The target is an HTH hxlR-type domain-containing protein from Hyphomicrobiales: MSFDLGPEPAAASGRLNCSVELQEYLSVVQRGLKAITGKWKGEILCLLSEGPKRFNELRRGIPGVTQHMLAAQLRDLEKSGLIVRHDYEQAPPRVEYELSEAGKALRTVGDALHDWAKTYAPASEIDRH

The starting design is a 63-residue minibinder: SPPKNFFEFLAEVSKKGQQKDFEAAVLAANYSMLIRKYAAEGNEAMAADLRRLKAETVKEILQ

Backbone model:
């Protein structure tokens, strides 16, 4: 009972408010999506999937990106754990970025989404709009 | 031609300015799957909550 275990504490009842629990689950999914869908992040991740790159190599590979925006997006990706910044502490300075293990794992996420979509989300009216 | 992998797909989405559309579409599909699951289990309260959350989330993303 309850006794203070609680007689059927909400958690112990196995019947947590499913709306709240699902909201938390879905917020985790949205957080993952936002980590990979911010402005310029797709281009950055794609270039880094080819191997480590220096800042100016990334800037040249992304037409239209400013130095300020590229630096901001790299900082966000590093904070999200998707890339690693290597400072080789040399003269002249050499700094490179590369995918972390979490960033490399996005290929597996894409493969799973593709396989799921082939089975459960055939081309539909959603793609028309 | 179609992207060869997920990284090329993400780059294409970003180049076309479709990041919010992609985010909304993935979340909407996820919500829809859960709505169907709970409706099939007879849990209409959960299905109704999820429909409301889906609409609010998609609206916030696309504004």
């Amino acid at each position: 009972m309850s006794f203070d275990l609680g007689p059927e504490p909400a958690a112990a009842s196995g019947r947590l408010n499913c709306s709240v629990e699902l909201q938390e689950y879905l917020s985790v999914v949205q957080r993952g999506l936002k980590a990979i869908t911010g402005k310029w992040k797709g281009e950055i991740l794609c270039l880094l999937s080819e191997g480590p790159k220096r800042f100016n190599e990334l800037r040249r590979g992304i037409p239209g990106v400013t130095q300020h925006m590229l630096a901001a997006q790299l900082r966000d990706l590093e904070k999200s754990g998707l890339i690693v910044r290597h400072d080789y502490e040399q003269a002249p300075p050499r700094v490179e970025y590369e995918l972390s293990e979490a960033g490399k794992a996005l290929r597996t996420v894409g493969d799973a989404l593709h396989d799921w979509a082939k089975t459960y989300a055939p081309a539909s009216e959603i793609d028309r709009h | 031609s179609p992207p060869k992998n997920f990284f090329e797909f993400l780059a294409e989405v970003s180049k076309k300015g479709q990041q919010k559309d992609f985010e909304a579409a993935v979340l909407a599909a996820n919500y829809s799957m859960l709505i169907r699951k709970y409706a099939a289990e007879g849990n209409e309260a959960m299905a109704a909550d999820l429909r409301r959350l889906k609409a609010e989330t998609v609206k916030e993303i696309l504004q």

The site is largely helical. Binder helix 1 sets Phe6, Phe7 and Leu10 against a hydrophobic patch that includes target Ile36, Leu45 and Leu106. Helix 2 follows the target from Leu26 to Thr37, and helix 3 reaches target Cys18 and Leu22. Nothing here is measured in a lab: all structures and effects are computed predictions. Each mutant is compared with the parent sequence, meaning the best design so far.

The first mutant combines Asp49Glu and Leu53Met in helix 3 and is expected to leave affinity about the same. Glu49 turns a marginal contact with target Ser19 into a hydrogen bond, and Met53 rests against target Gln23, which leucine only grazes. The binder also shifts, and the closer contacts bring no net benefit, so neither change is kept.

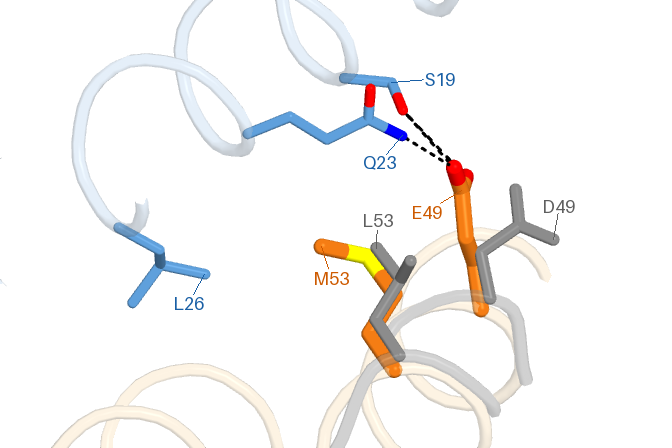
Asp49Glu and Leu53Met near target Ser19, Gln23 and Leu26, with old side chains in gray, new ones in orange and target residues in blue. In every panel, a dashed line is a polar contact in that particular model; the text follows the consensus of the predictions, so the two can differ.

Pairing Met46Leu with Asp49Glu is likewise predicted to make little difference. In helix 3, position 46 trades target Cys18 for Ser19 and Leu22, while Glu49 again bonds to target Ser19. The parent sequence stays as it is.

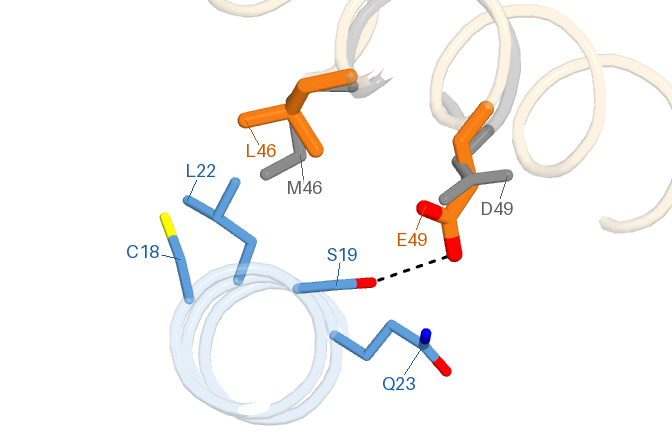
Met46Leu and Asp49Glu with target Cys18, Ser19, Leu22 and Gln23.

Leu27Met, in helix 2, is expected to enhance affinity. Methionine keeps leucine's contacts with target Val29, Gln30 and Leu33 and extends to Leu26, while binder Phe22 picks up target Leu33. A longer, more flexible hydrophobic chain probably follows this helix surface more closely. This mutant becomes the parent sequence.

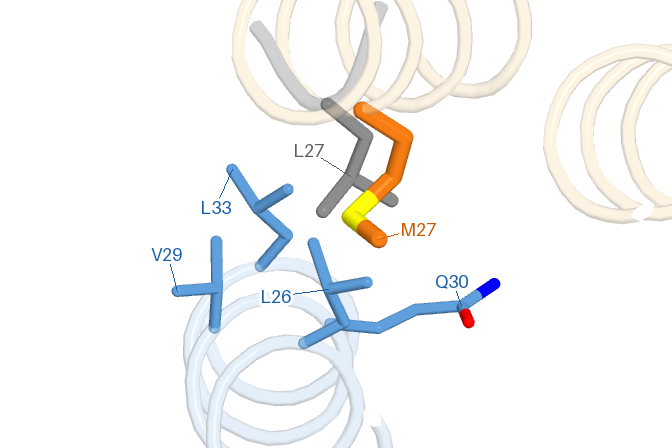
Leu27Met with target Leu26, Val29, Gln30 and Leu33.

Together, Phe7Met in helix 1 and Ile61Tyr in helix 3 are expected to hurt. Met7 retains target Leu45, Cys46 and Leu106 but gives up the ring's contacts with Ser49, Leu99 and Arg107. Tyr61 forms a hydrogen bond to target Gln30, while binder Glu23 loses its own bond to that residue and its salt bridge to target Lys34. Either set of losses could outweigh the new contacts, and both changes are dropped.

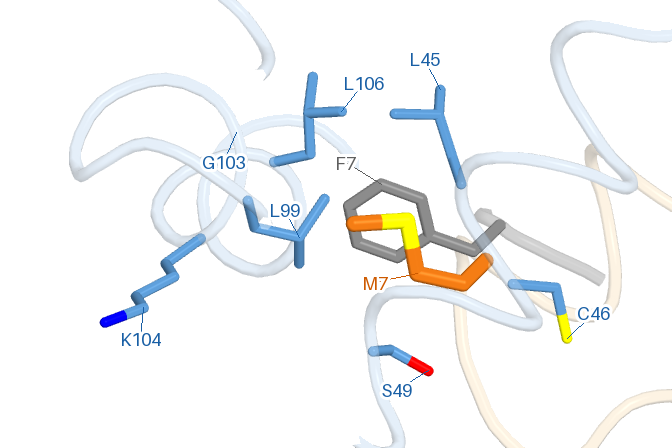
Phe7Met among target residues including Leu45, Cys46, Ser49, Leu99 and Leu106.

A mutant carrying Ser14Asn and Met27Leu is expected to reduce affinity sharply, and it cannot be placed reliably on the target. In the parent sequence, Ser14 of helix 1 hydrogen-bonds to target Glu43 and the backbone of Trp40. Since Met27Leu simply restores the starting residue, the size of the loss points to asparagine, whose larger amide may not fit where the hydroxyl does.

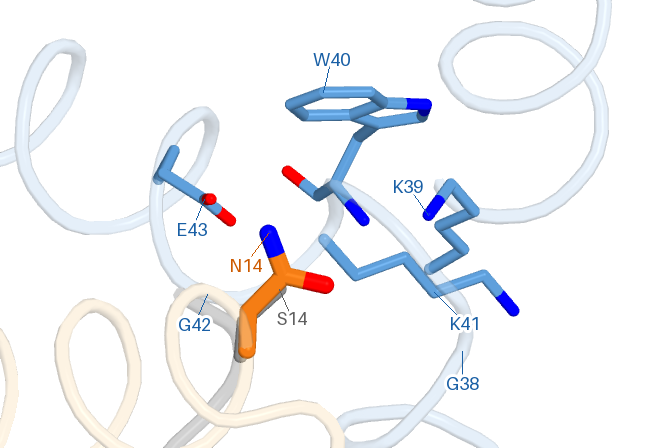
Ser14Asn, laid onto the parent's pose, beside target Gly38 through Glu43.

Gln19Val with Tyr31Trp, both in helix 2, is expected to hurt greatly. Beforehand, Gln19 lies against target Thr37 and Tyr31 against target Leu26; afterward, the binding mode is too uncertain to read. Valine is shorter and less suited to helices, and tryptophan needs more room, but their effects cannot be separated.

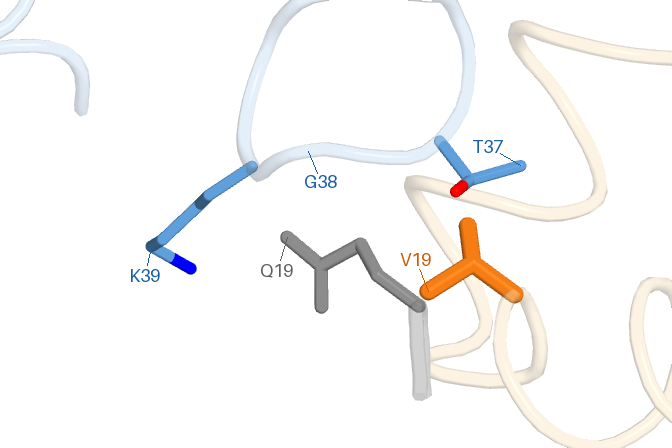
Gln19Val near target Thr37, Gly38 and Lys39.

On its own, Glu23Trp in helix 2 is expected to reduce affinity by a wide margin. Glutamate lies along target Leu33 and Lys34, hydrogen-bonds to Gln30 and forms a salt bridge with Lys34. The mutant has no dependable placement, plausibly because a bulky, neutral ring cannot replace those polar interactions.

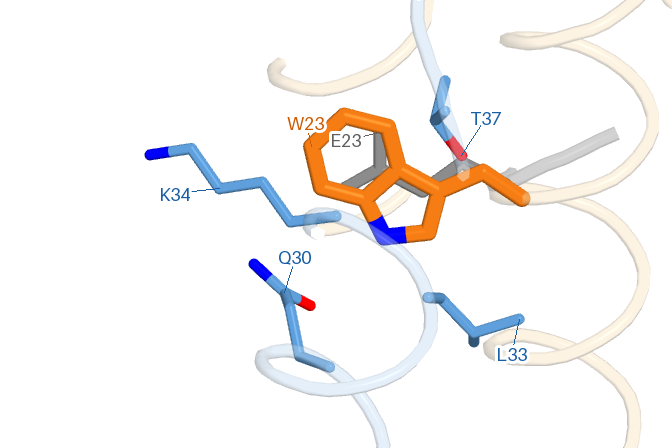
Glu23Trp with target Gln30, Leu33, Lys34 and Thr37.

Combining Val26Leu in helix 2 with Ile61Lys in helix 3 is expected to hurt badly. In the parent sequence, Val26 sits against target Leu33, and Ile61 only brushes target Gln30. Leucine might crowd a snug spot, or lysine might bring an unwelcome charge, but the modelled complex is too uncertain to tell.

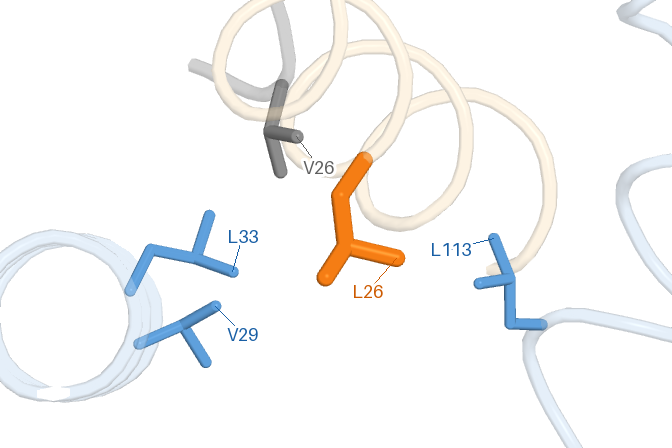
Val26Leu with target Val29, Leu33 and Leu113.

The single change Phe7Asn is expected to reduce affinity severely. The helix 1 ring normally spans target Leu45, Cys46, Ser49, Leu99, Leu106 and Arg107, and with asparagine no convincing arrangement emerges. A small polar amide is probably a poor match for this broad, mostly nonpolar pocket, which even methionine covers only in part.

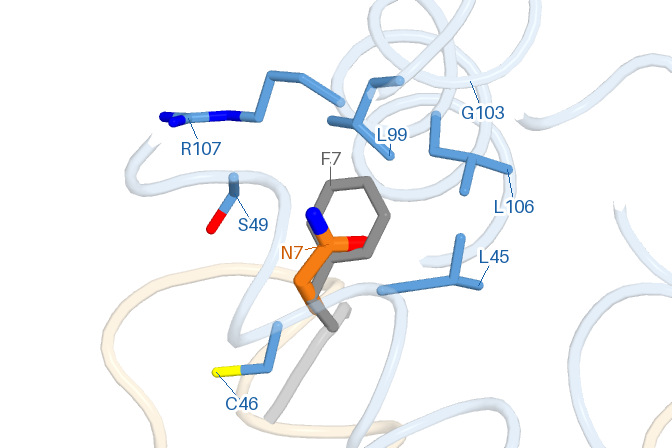
Phe7Asn among target residues including Leu45, Cys46, Leu99, Leu106 and Arg107.

Phe22Ala, in helix 2, is expected to hurt. Phenylalanine touches target Leu33 and Thr37, whereas alanine makes no lasting contact, so the cost likely comes from burying less surface. The parent sequence still carries only Leu27Met.

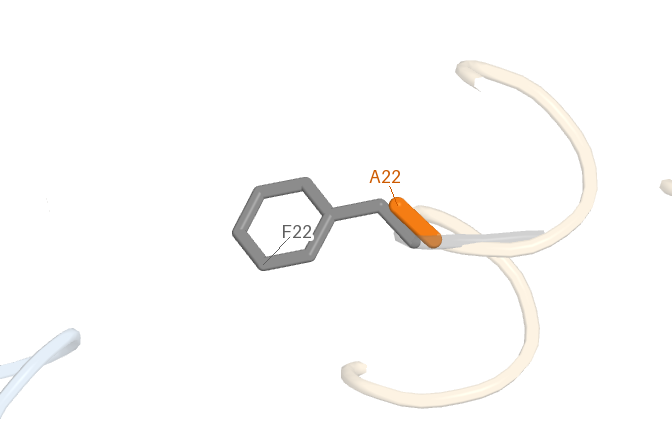
Phe22Ala, with the parent laid onto the mutant's pose and no target residue near enough to draw.

Asn30Val in helix 2, joined by Met46Leu in helix 3, is expected to enhance affinity greatly. Position 30 exchanges a hydrogen bond to target Tyr25 for light contact with Tyr25, Leu26 and Val29. Leu46 touches target Cys18 and Leu22, where this parent's methionine reaches only Leu22. Elsewhere, binder Phe22 loses target Leu33, and binder Met27 loses target Leu26.

These contacts do not readily explain so large a gain. Valine may suit the nonpolar surroundings better, but it is never tested alone, and the earlier neutral result with Met46Leu involves a different partner and parent. Both changes are carried forward.

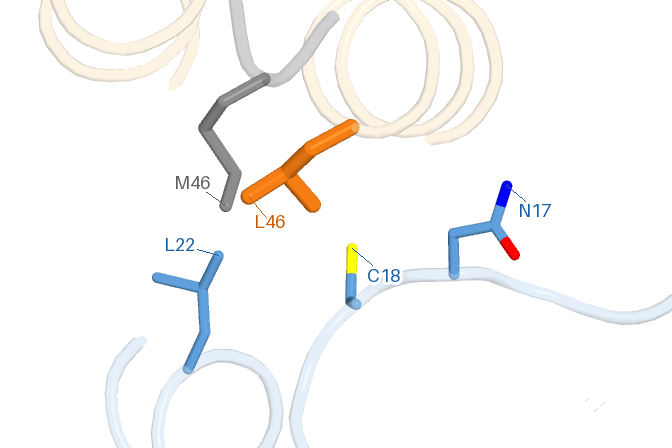
Met46Leu with target Asn17, Cys18 and Leu22.

Asn5Asp, in the loop before helix 1, is expected to reduce affinity. Aspartate converts a faint contact with target Arg107 into a salt bridge, but the binder moves. Its Glu23 leaves target Gln30, Leu33 and some contact with Lys34 to bond with Thr37. The new charge pair seems to cost more along helix 2 than it earns locally, and it is not kept.

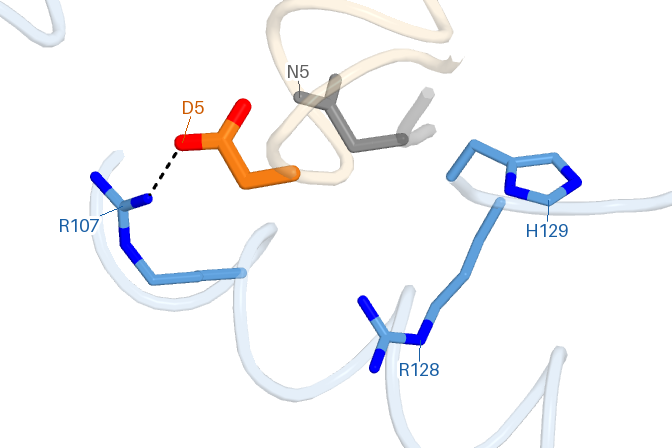
Asn5Asp with target Arg107, Arg128 and His129.

Leu10Phe in helix 1 plus Leu53Met in helix 3 is expected to help. Phe10 keeps target Ile36 and adds Thr37 and Gly42, while Met53 settles against target Arg15 and Cys18, where leucine only skims Cys18. Binder Val26 gains target Leu113, and binder Ala45 and Leu46 gain target Asn17. Some contacts go, including the bond from binder Ser14 to the target Trp40 backbone. Wider packing probably outweighs these losses, though neither change can be credited alone. Both enter the parent sequence.

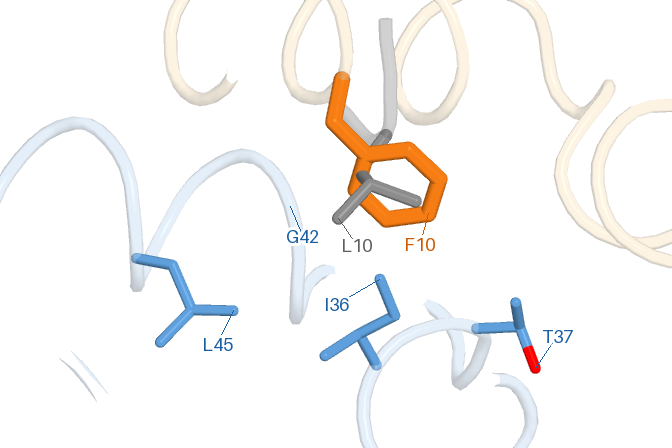
Leu10Phe with target Ile36, Thr37, Gly42 and Leu45.

The neighbouring helix 3 changes Glu56Gln and Thr57Gln are expected to reduce affinity. Neutralizing position 56 removes its salt bridge to target Arg15. Gln57 hydrogen-bonds to target Gln30, which threonine scarcely reaches, but binder Glu23 loses its salt bridge to target Lys34 and binder Val26 parts from target Leu113. The added bond apparently cannot repay the lost charge pairs, so the parent sequence stands.

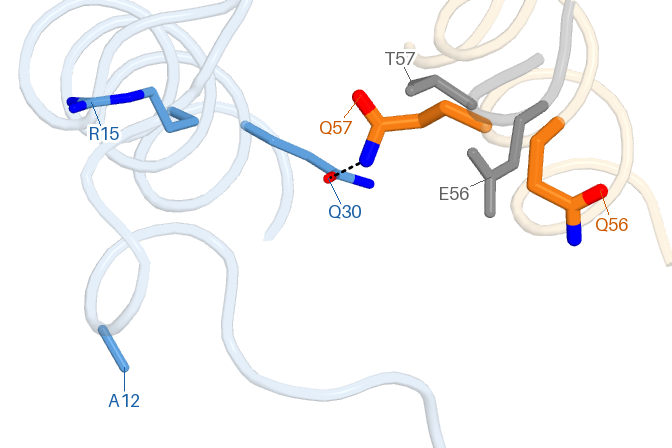
Glu56Gln and Thr57Gln with target Ala12, Arg15 and Gln30.

Also in helix 3, Leu46Phe with Leu50Ile is expected to hurt. Phe46 keeps target Leu22 but swaps Asn17 and Cys18 for Ser19, and Ile50 presses more firmly on target Leu22. The binder shifts, and its Asp49 loses a hydrogen bond to the target Leu16 backbone. The altered shapes may pry helix 3 away from this target loop, and the pair is set aside.

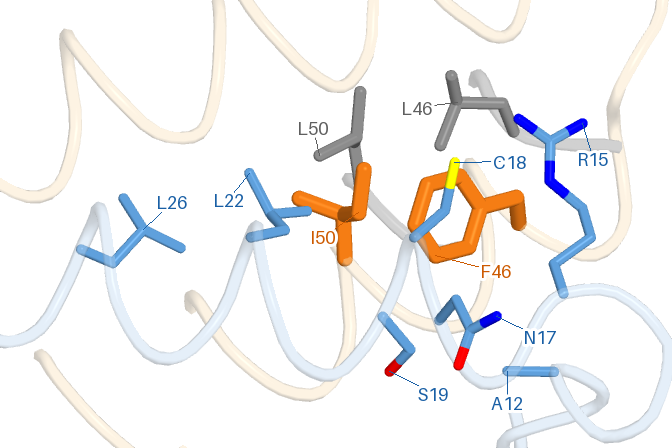
Leu46Phe and Leu50Ile among target residues including Asn17, Cys18, Ser19 and Leu22.

Ala11His and Ser14Val, made together in helix 1, are expected to reduce affinity steeply. Alanine's contact with target Cys46 gives way to a glancing one between histidine and target Glu43. Valine has no hydroxyl to continue serine's bond to Glu43, binder Lys15 also loses that residue, and binder Glu56 separates from target Arg15. As with Ser14Asn, the result suggests a need for a small polar side chain, although histidine's bulk may contribute. Neither change is kept.

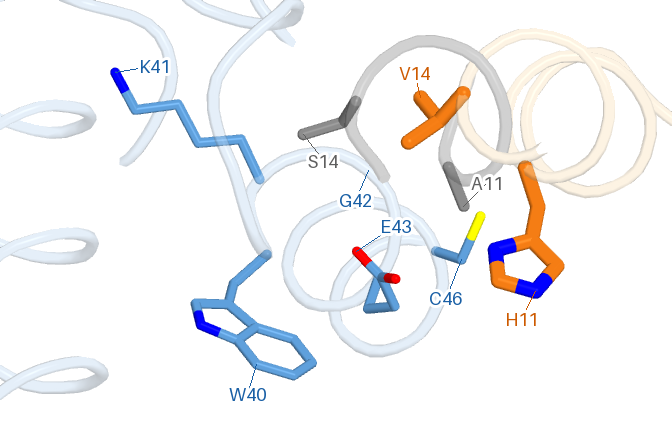
Ala11His and Ser14Val with target Trp40 through Glu43 and Cys46.

The best design overall carries Leu10Phe, Leu27Met, Asn30Val, Met46Leu and Leu53Met. Its interface is modelled with confidence, and its predicted affinity is far better than that of the start.

Its sequence is: SPPKNFFEFFAEVSKKGQQKDFEAAVMAAVYSMLIRKYAAEGNEALAADLRRMKAETVKEILQ

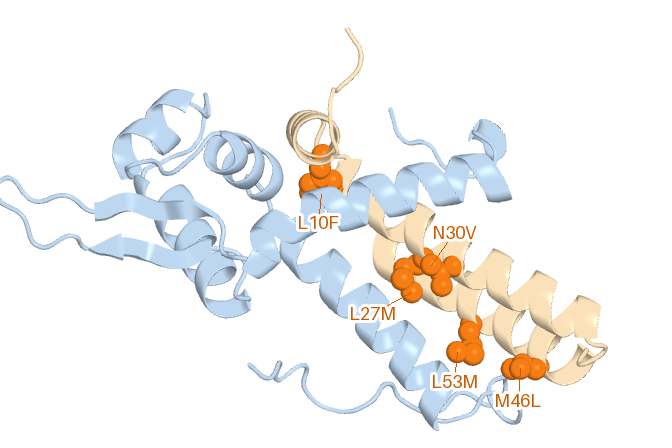
The final complex, with the target in pale blue, the binder in pale orange and side chains that differ from the start as orange spheres.

For this target, the predictions favor broad hydrophobic coverage held in place by specific polar contacts. On binder helix 1, that means aromatic rings at 6, 7 and 10 for the patch around target Ile36, Leu45 and Leu106, with a small residue at 11 and serine at 14 facing target Glu43. On helix 2, they favor phenylalanine at 22, glutamate at 23 for target Gln30 and Lys34, and methionine at 27. Compact valines at 26 and 30 also appear suitable, though that evidence comes from paired changes. On helix 3, the favored combination puts Leu46 and Met53 against target Cys18, with Asp49 bonding to the target's loop backbone and Glu56 pairing with target Arg15.

The predictions argue against shrinking binder Phe7 or Phe22, replacing Ser14 or Glu23, and, more tentatively, adding bulk at 11, 26 or 46. They also disfavor a new hydrogen bond or salt bridge at the edge of the site when it comes at the expense of the contacts binder Glu23 already makes.